# A nanobody against a DUF2911 domain-containing protein

A tryptophan set in a loop is the most distinctive residue of this site on the target, a DUF2911 domain-containing protein. All structures and binding outcomes here are computed predictions, not measurements.

Target sequence: MHLRSLALAACCTLLTTATTLQINAQSGGVQTDSAQPSSKPVASPPATAEVSLNGKQLTIKYNSPRLKGRTIGTTIVPYGQVWRTGANPATTFITATNLKIGTLDVPAGTYTLYTLPSASQWLLIVNKQTGQWGTDYSQAKDLGRTPMTSKTLPASQENMSISFDHTKGATTELHVKWATTDEYVTVKAE

Starting nanobody: QVQLVESGGALVQPGGSLRLSCAASGFTFSNSLMRWYRQAPGKEREWVAGIIIQLDLISYEDSVKGRFTISRDDARNTVYLQMNSLKPEDTAVYYCAARFYSDEPFDPGIEYWGQGTQVTVSS

Predicted starting complex, target first:
Amino acid sequence: MHLRSLALAACCTLLTTATTLQINAQSGGVQTDSAQPSSKPVASPPATAEVSLNGKQLTIKYNSPRLKGRTIGTTIVPYGQVWRTGANPATTFITATNLKIGTLDVPAGTYTLYTLPSASQWLLIVNKQTGQWGTDYSQAKDLGRTPMTSKTLPASQENMSISFDHTKGATTELHVKWATTDEYVTVKAE
Amino acid sequence: QVQLVESGGALVQPGGSLRLSCAASGFTFSNSLMRWYRQAPGKEREWVAGIIIQLDLISYEDSVKGRFTISRDDARNTVYLQMNSLKPEDTAVYYCAARFYSDEPFDPGIEYWGQGTQVTVSS
Repeated sequence: MHLRSLALAACCTLLTTATTLQINAQSGGVQTDSAQPSSKPVASPPATAEVSLNGKQLTIKYNSPRLKGRTIGTTIVPYGQVWRTGANPATTFITATNLKIGTLDVPAGTYTLYTLPSASQWLLIVNKQTGQWGTDYSQAKDLGRTPMTSKTLPASQENMSISFDHTKGATTELHVKWATTDEYVTVKAE
Repeated sequence: QVQLVESGGALVQPGGSLRLSCAASGFTFSNSLMRWYRQAPGKEREWVAGIIIQLDLISYEDSVKGRFTISRDDARNTVYLQMNSLKPEDTAVYYCAARFYSDEPFDPGIEYWGQGTQVTVSS
């Protein structure tokens, strides 16, 4: 019965996961039913998208809103208005390397991502503001804008997501998905 | 009831240091954007630093980068502003501000403000 070297690692992992579960699931301990309004799920939970291109990290940190029976382009995410592409604080994009995003050259650094939703062609907006509330958009701080490509998802997605898909070598796709909307742009490390 | 209480403002000499505190109550601290602003006499209030608590994302205004550090203590629902290498130009009332999360992704939210704490940098 000496196959327990993984069990020792699991015990350390269990202590680590019990510590993190203690915060979150046993933070089920923070989330009790009667006196703890914070026990309710966060309506727009935090989310992170990450990818490594040529050993250099790209990170997007955002809050992921729920659809709640609303319709993209009309009752939520109205077409023709700049959207924070998330919820609450601004969607932050961090790149450790210079990128080509669609038609736009993006130096290494930290940016805010916005989109301009449209019935025809969405634009991705890379903005030089950081640390603001998502509705505090300033066009004067745009680094630039680039067209996105539309796809239709086969099933409606309740939670908005940002992801890096189809990564190959120094190239990936940045996808914004919500409901049946999938808007993406090619990202290449330079 | 939302409350933001700043403390730690003082008179210091140029090159000195101060640590400001902002104790927060009345909202879920982890679901907030906490910011420091300052207002010099006769000037508009300007943003200094901010932290998105849940994401641990920190940003600074250019003129304070490398001199000021924002941090937090989640157990005390408190954010700090450590100010080093202070200059006369840093003289201002410093305000803590908060926006906390809403269920509506297009809701601009309400920004809540503390009373401010005076920082004076004088030779």

That tryptophan is target W133. Residues belong to the nanobody unless marked as the target's, and numbering runs sequentially along each chain. Each candidate is built on the best design so far and compared with it.

## CDR1, CDR2 and the target's strands

Problem: L57 in CDR2 rests against target K61 and T92. Does L57W weaken the predicted interaction?

Solution: Yes, it weakens it. No reliable pose emerges, so crowding by the large ring is only a guess.

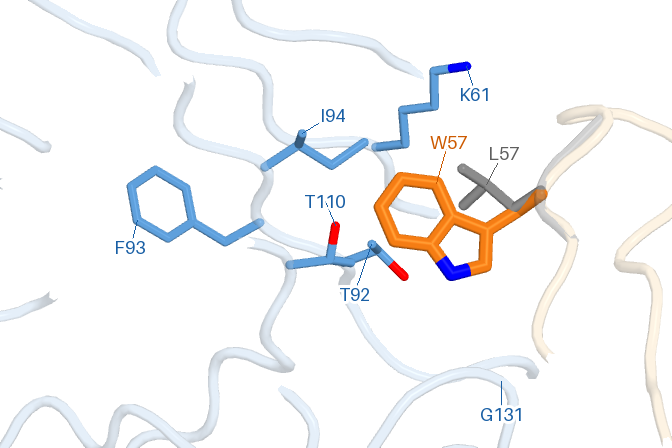
L57W overlaid on the earlier pose, with the old side chain gray, the new one orange and target residues, including K61 and T92, blue. The close-ups each come from a single predicted structure, whose polar contacts are dashed; the text goes by what most predictions agree on, which may be fewer bonds.

Problem: N31 in CDR1 grazes target V42. True or false: N31I changes predicted binding very little.

Solution: False; predicted binding deteriorates. The pose is too uncertain to show why.

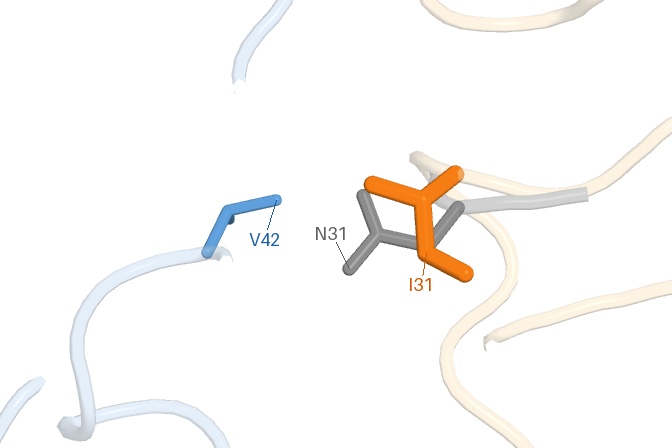
N31I overlaid on the earlier pose, beside target V42.

## CDR3 and CDR2 across loops and strands

Problem: D107 in CDR3 hydrogen-bonds through its backbone to target R84. What does D107Y do to predicted affinity?

Solution: It leaves it about the same, and D107 stays. The pose shifts, Y107 only brushes target R84, and packing against target T130 and P65 is lost. The acidic side chain seems dispensable.

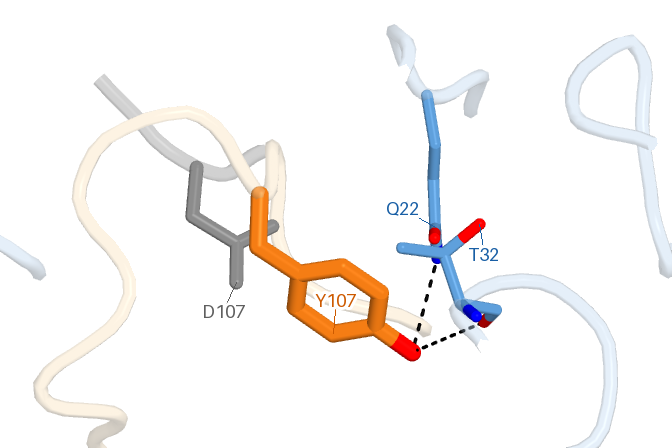
D107Y with target Q22 and T32, the old binder overlaid on the new pose.

Problem: L57 lies against target K61 and T92, both on strands. Is L57V a swap I'd regret ordering?

Solution: No, predicted binding improves greatly, making this the best design so far. V57 keeps both contacts, and Y101 gains a hydrogen bond to target N63. Valine, compact and branched near the backbone, probably fits these strands better.

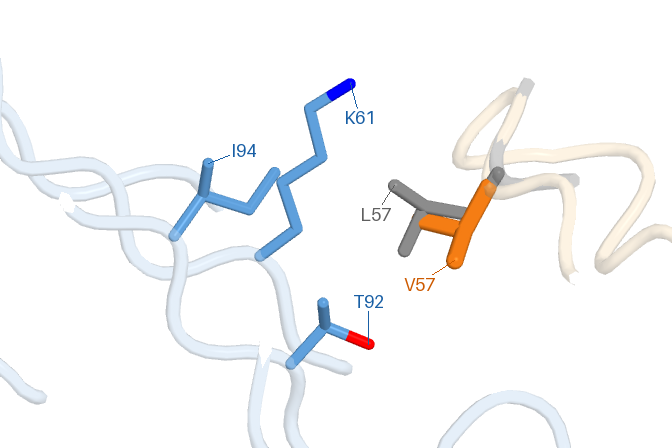
L57V beside target K61, T92 and I94.

Problem: R99 in CDR3 leans on target W133 and forms a salt bridge with target D136. Does R99E weaken the predicted interaction?

Solution: Yes. E99 still meets the tryptophan but puts a negative charge near target D136, so repulsion is a likely cause. The pose shifts, losing contacts with target P46, K61 and I76.

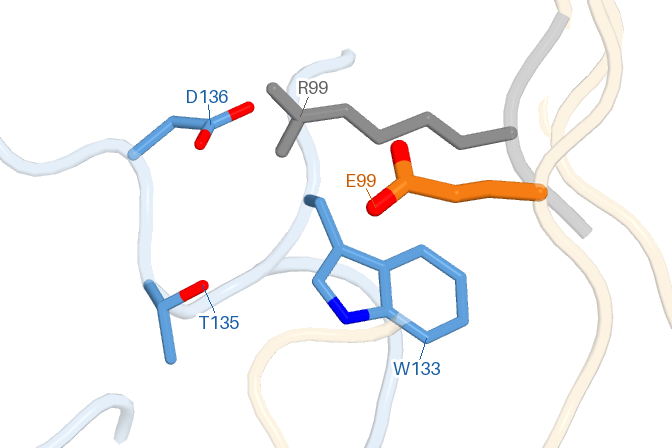
R99E beside target W133, T135 and D136.

Problem: In CDR3, F100 now skims target W133, while D107 lightly touches target R84 and W133. True or false: F100P + D107L changes predicted binding very little.

Solution: False; predicted binding improves, and both swaps carry forward. P100 still skims the tryptophan, and the L107 backbone hydrogen-bonds to target R84. P105 trades target R70 for A87, while Q54 and Y101 lose hydrogen bonds to target N63. The loop may settle better, but neither swap can be credited alone.

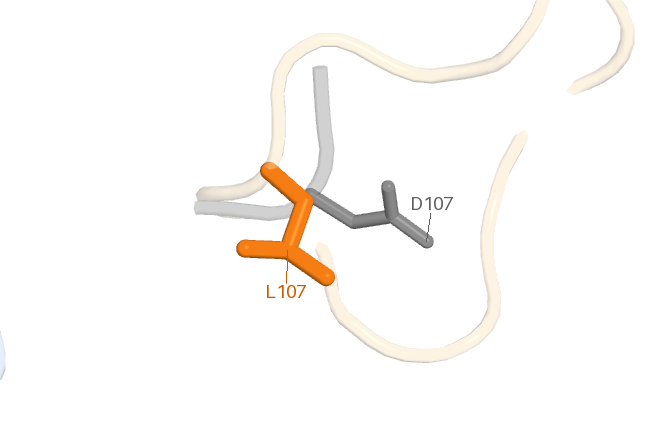
D107L, with the old binder overlaid on the new pose.

## CDR1, CDR2 and the framework

Problem: G26 in CDR1 makes no lasting contact with the target. What does G26L do to predicted affinity?

Solution: Very little, so G26 stays. In a shifted pose, L26 just reaches target A35 and Q36, probably too lightly to matter.

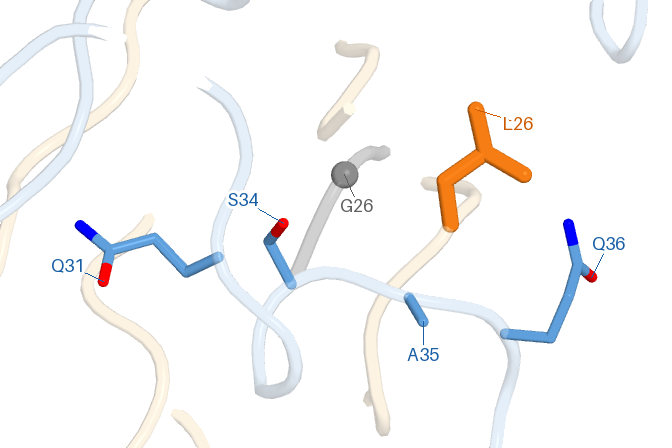
G26L near target A35 and Q36.

Problem: Q54 in CDR2 sits against target P46. Would I regret ordering Q54D?

Solution: No, it improves predicted binding and is kept. D54 holds that contact and hydrogen-bonds to target N63, while the L107 backbone gains a bond to target W133. The short carboxylate seems well placed to accept a hydrogen bond from the asparagine.

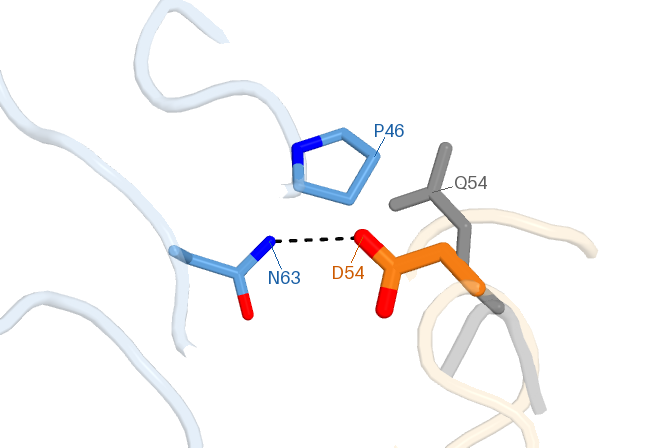
Q54D beside target P46 and N63.

Problem: V57 nestles against target K61 and T92. Does V57W weaken the predicted interaction?

Solution: Yes, severely. W57 lies on target T92, I94 and T110, and the shifted pose costs L33 its contact with target Q132, S59 a hydrogen bond to target T130, and L107 its bond to target W133. The ring is probably too bulky for valine's place.

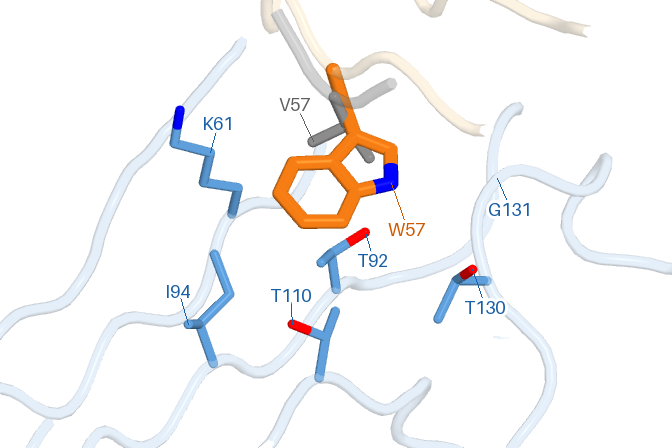
V57W among target K61, T92, I94 and T110.

Problem: D54 touches target P46 and hydrogen-bonds to target N63. True or false: D54S changes predicted binding very little.

Solution: False; predicted binding deteriorates. S54 still touches the proline, but the pose shifts, and both the bond to target N63 and L107's bond to target W133 disappear. Serine may be too short to replace aspartate.

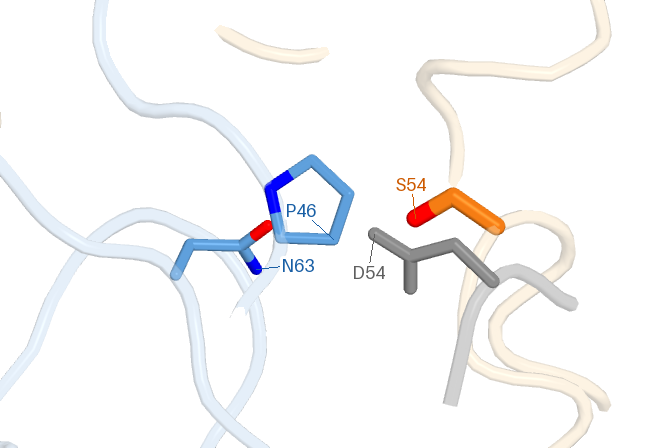
D54S beside target P46 and N63.

Problem: R35, where CDR1 meets the framework, now only grazes target W133 and D136. What does R35N do to predicted affinity?

Solution: It leaves it essentially alone, and R35 stays. The pose shifts and N35 hydrogen-bonds to target R4, with no evident benefit. The nanobody's arginine apparently contributes little here.

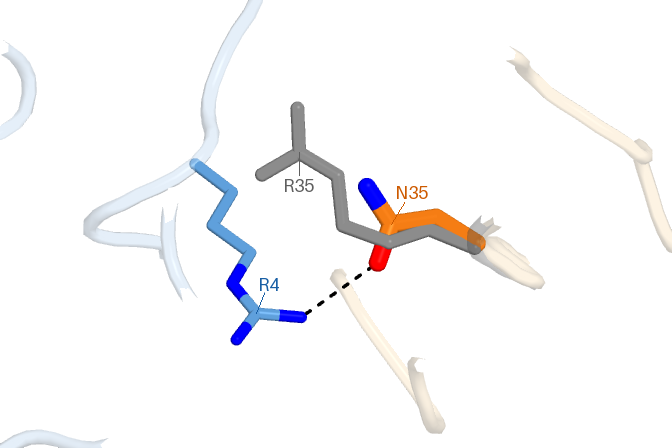
R35N with target R4, the old binder overlaid on the new pose.

## The target's tryptophan and nearby strands

Problem: Y101 in CDR3 is tucked among target N63, N88, P89 and W133. Is Y101S a swap I'd regret ordering?

Solution: Probably; predicted binding gets far worse. S101 retains only target N88, P105 leaves target P65, and L107 loses its bond to target W133. Serine likely leaves the ring's space unfilled.

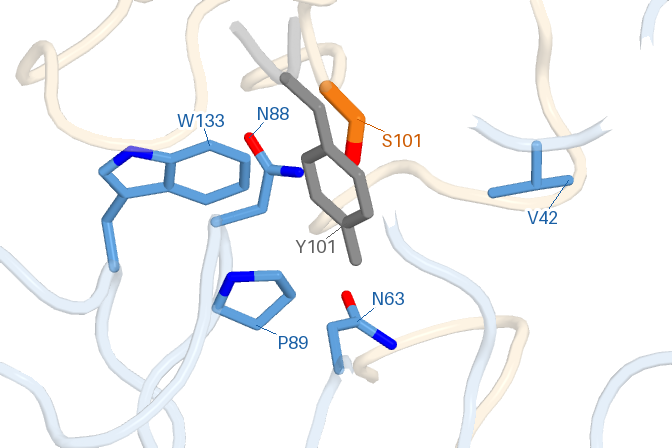
Y101S among target N63, N88, P89 and W133.

Problem: V57 contacts target K61 and T92. Does V57I weaken the predicted interaction?

Solution: No, it is essentially unaffected, and V57 stays. I57 keeps both contacts, although the pose shifts and L107's bond to target W133 goes. Isoleucine shares valine's branching at the beta carbon, which may explain the tolerance.

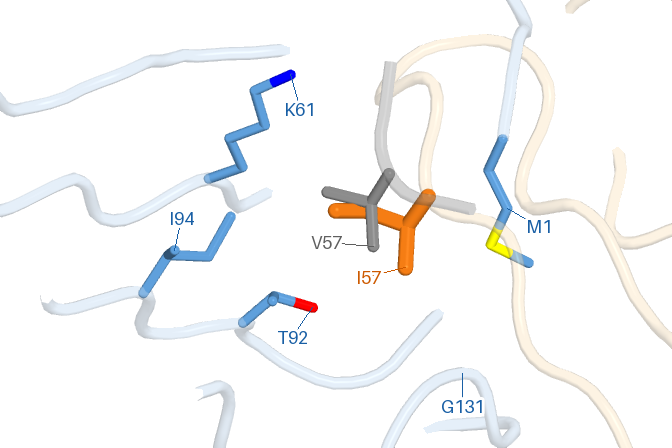
V57I beside target K61, T92 and I94.

Problem: Y101 spans target N63, N88, P89 and W133. True or false: Y101Q changes predicted binding very little.

Solution: False; predicted binding deteriorates sharply. Q101 hydrogen-bonds to target N63 and touches target N88, but loses the proline and tryptophan. The pose shifts, and L107's bond to target W133 breaks. A hydrogen bond apparently cannot replace broad aromatic packing.

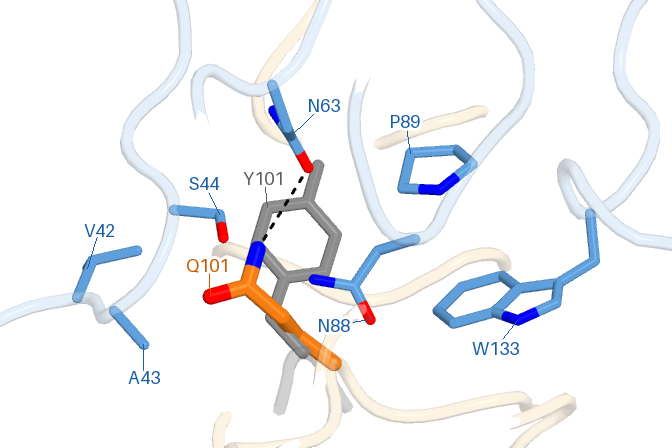
Y101Q among target N63, N88, P89 and W133.

Problem: V57 rests on target K61 and T92. What does V57L, a return to the starting residue, do to predicted affinity?

Solution: It reduces it. L57 reaches the same partners, but the pose shifts: F106 gains target P65, while Y101 loses target N63 and L107 its bond to target W133. Since the equally large isoleucine is tolerated, shape probably matters as well as size.

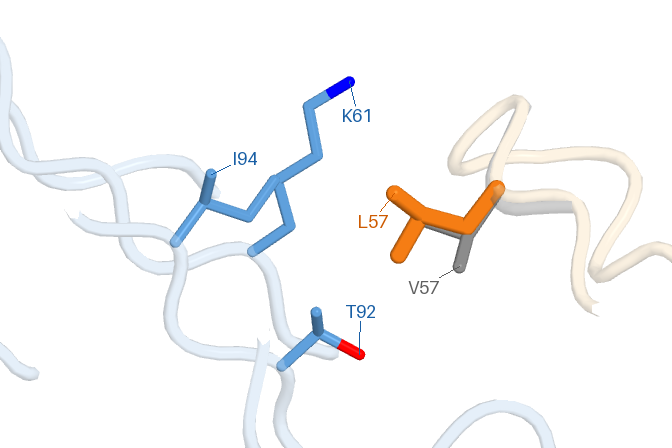
V57L with target K61, T92 and I94, the old binder overlaid on the new pose.

Problem: R99 lies against target W133 and pairs with target D136. Would I regret ordering R99Y?

Solution: Not really; predicted binding is about unchanged, and R99 stays. Y99 keeps the tryptophan contact, though the salt bridge and P108's backbone bond to target W133 are lost. Avoiding a negative charge here seems to matter more than having a positive one.

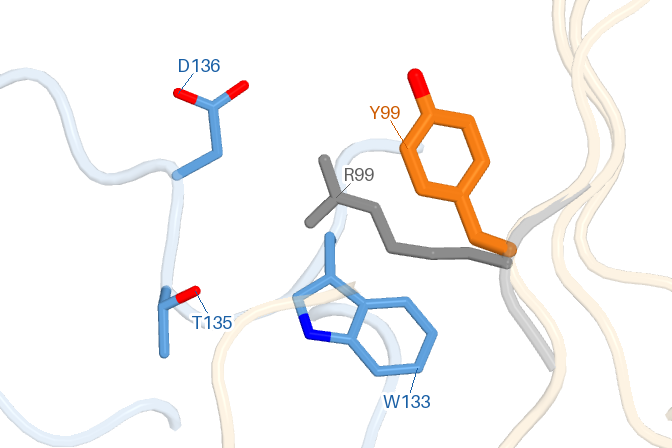
R99Y beside target W133, T135 and D136.

## The whole interface

The best design overall carries Q54D + L57V + F100P + D107L. It is predicted to bind far better than the start, with a confidently modelled interface.

Final sequence: QVQLVESGGALVQPGGSLRLSCAASGFTFSNSLMRWYRQAPGKEREWVAGIIIDLDVISYEDSVKGRFTISRDDARNTVYLQMNSLKPEDTAVYYCAARPYSDEPFLPGIEYWGQGTQVTVSS

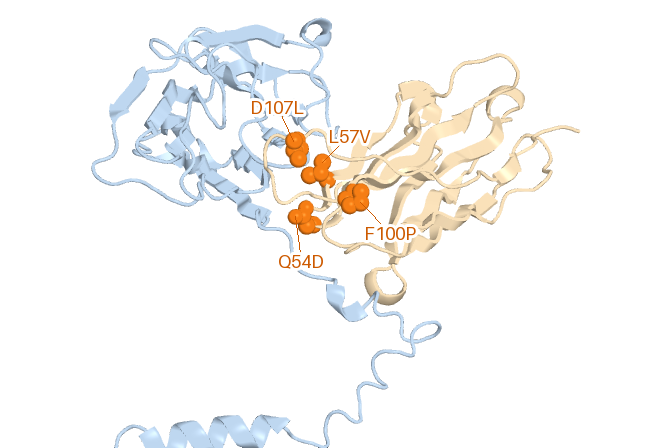
The final complex, with the target pale blue, the nanobody pale orange and side chains that differ from the start as orange spheres.

In CDR3, the predictions favor tyrosine's aromatic ring at 101, against target P89 and W133. Position 99 suits a large side chain that lies on that tryptophan, either arginine or tyrosine. P100 and L107 are favored as a pair, in a loop whose backbone bonds to target R84, N88 and W133. E104 pairs with target R70, though no candidate tests its importance.

In CDR2, they favor aspartate at 54, bonding to target N63, and a beta-branched valine or isoleucine at 57, against target K61 and T92.

They disfavor tryptophan or leucine at 57, serine or glutamine at 54 and 101, a negative charge at 99 and, for unclear reasons, isoleucine at 31.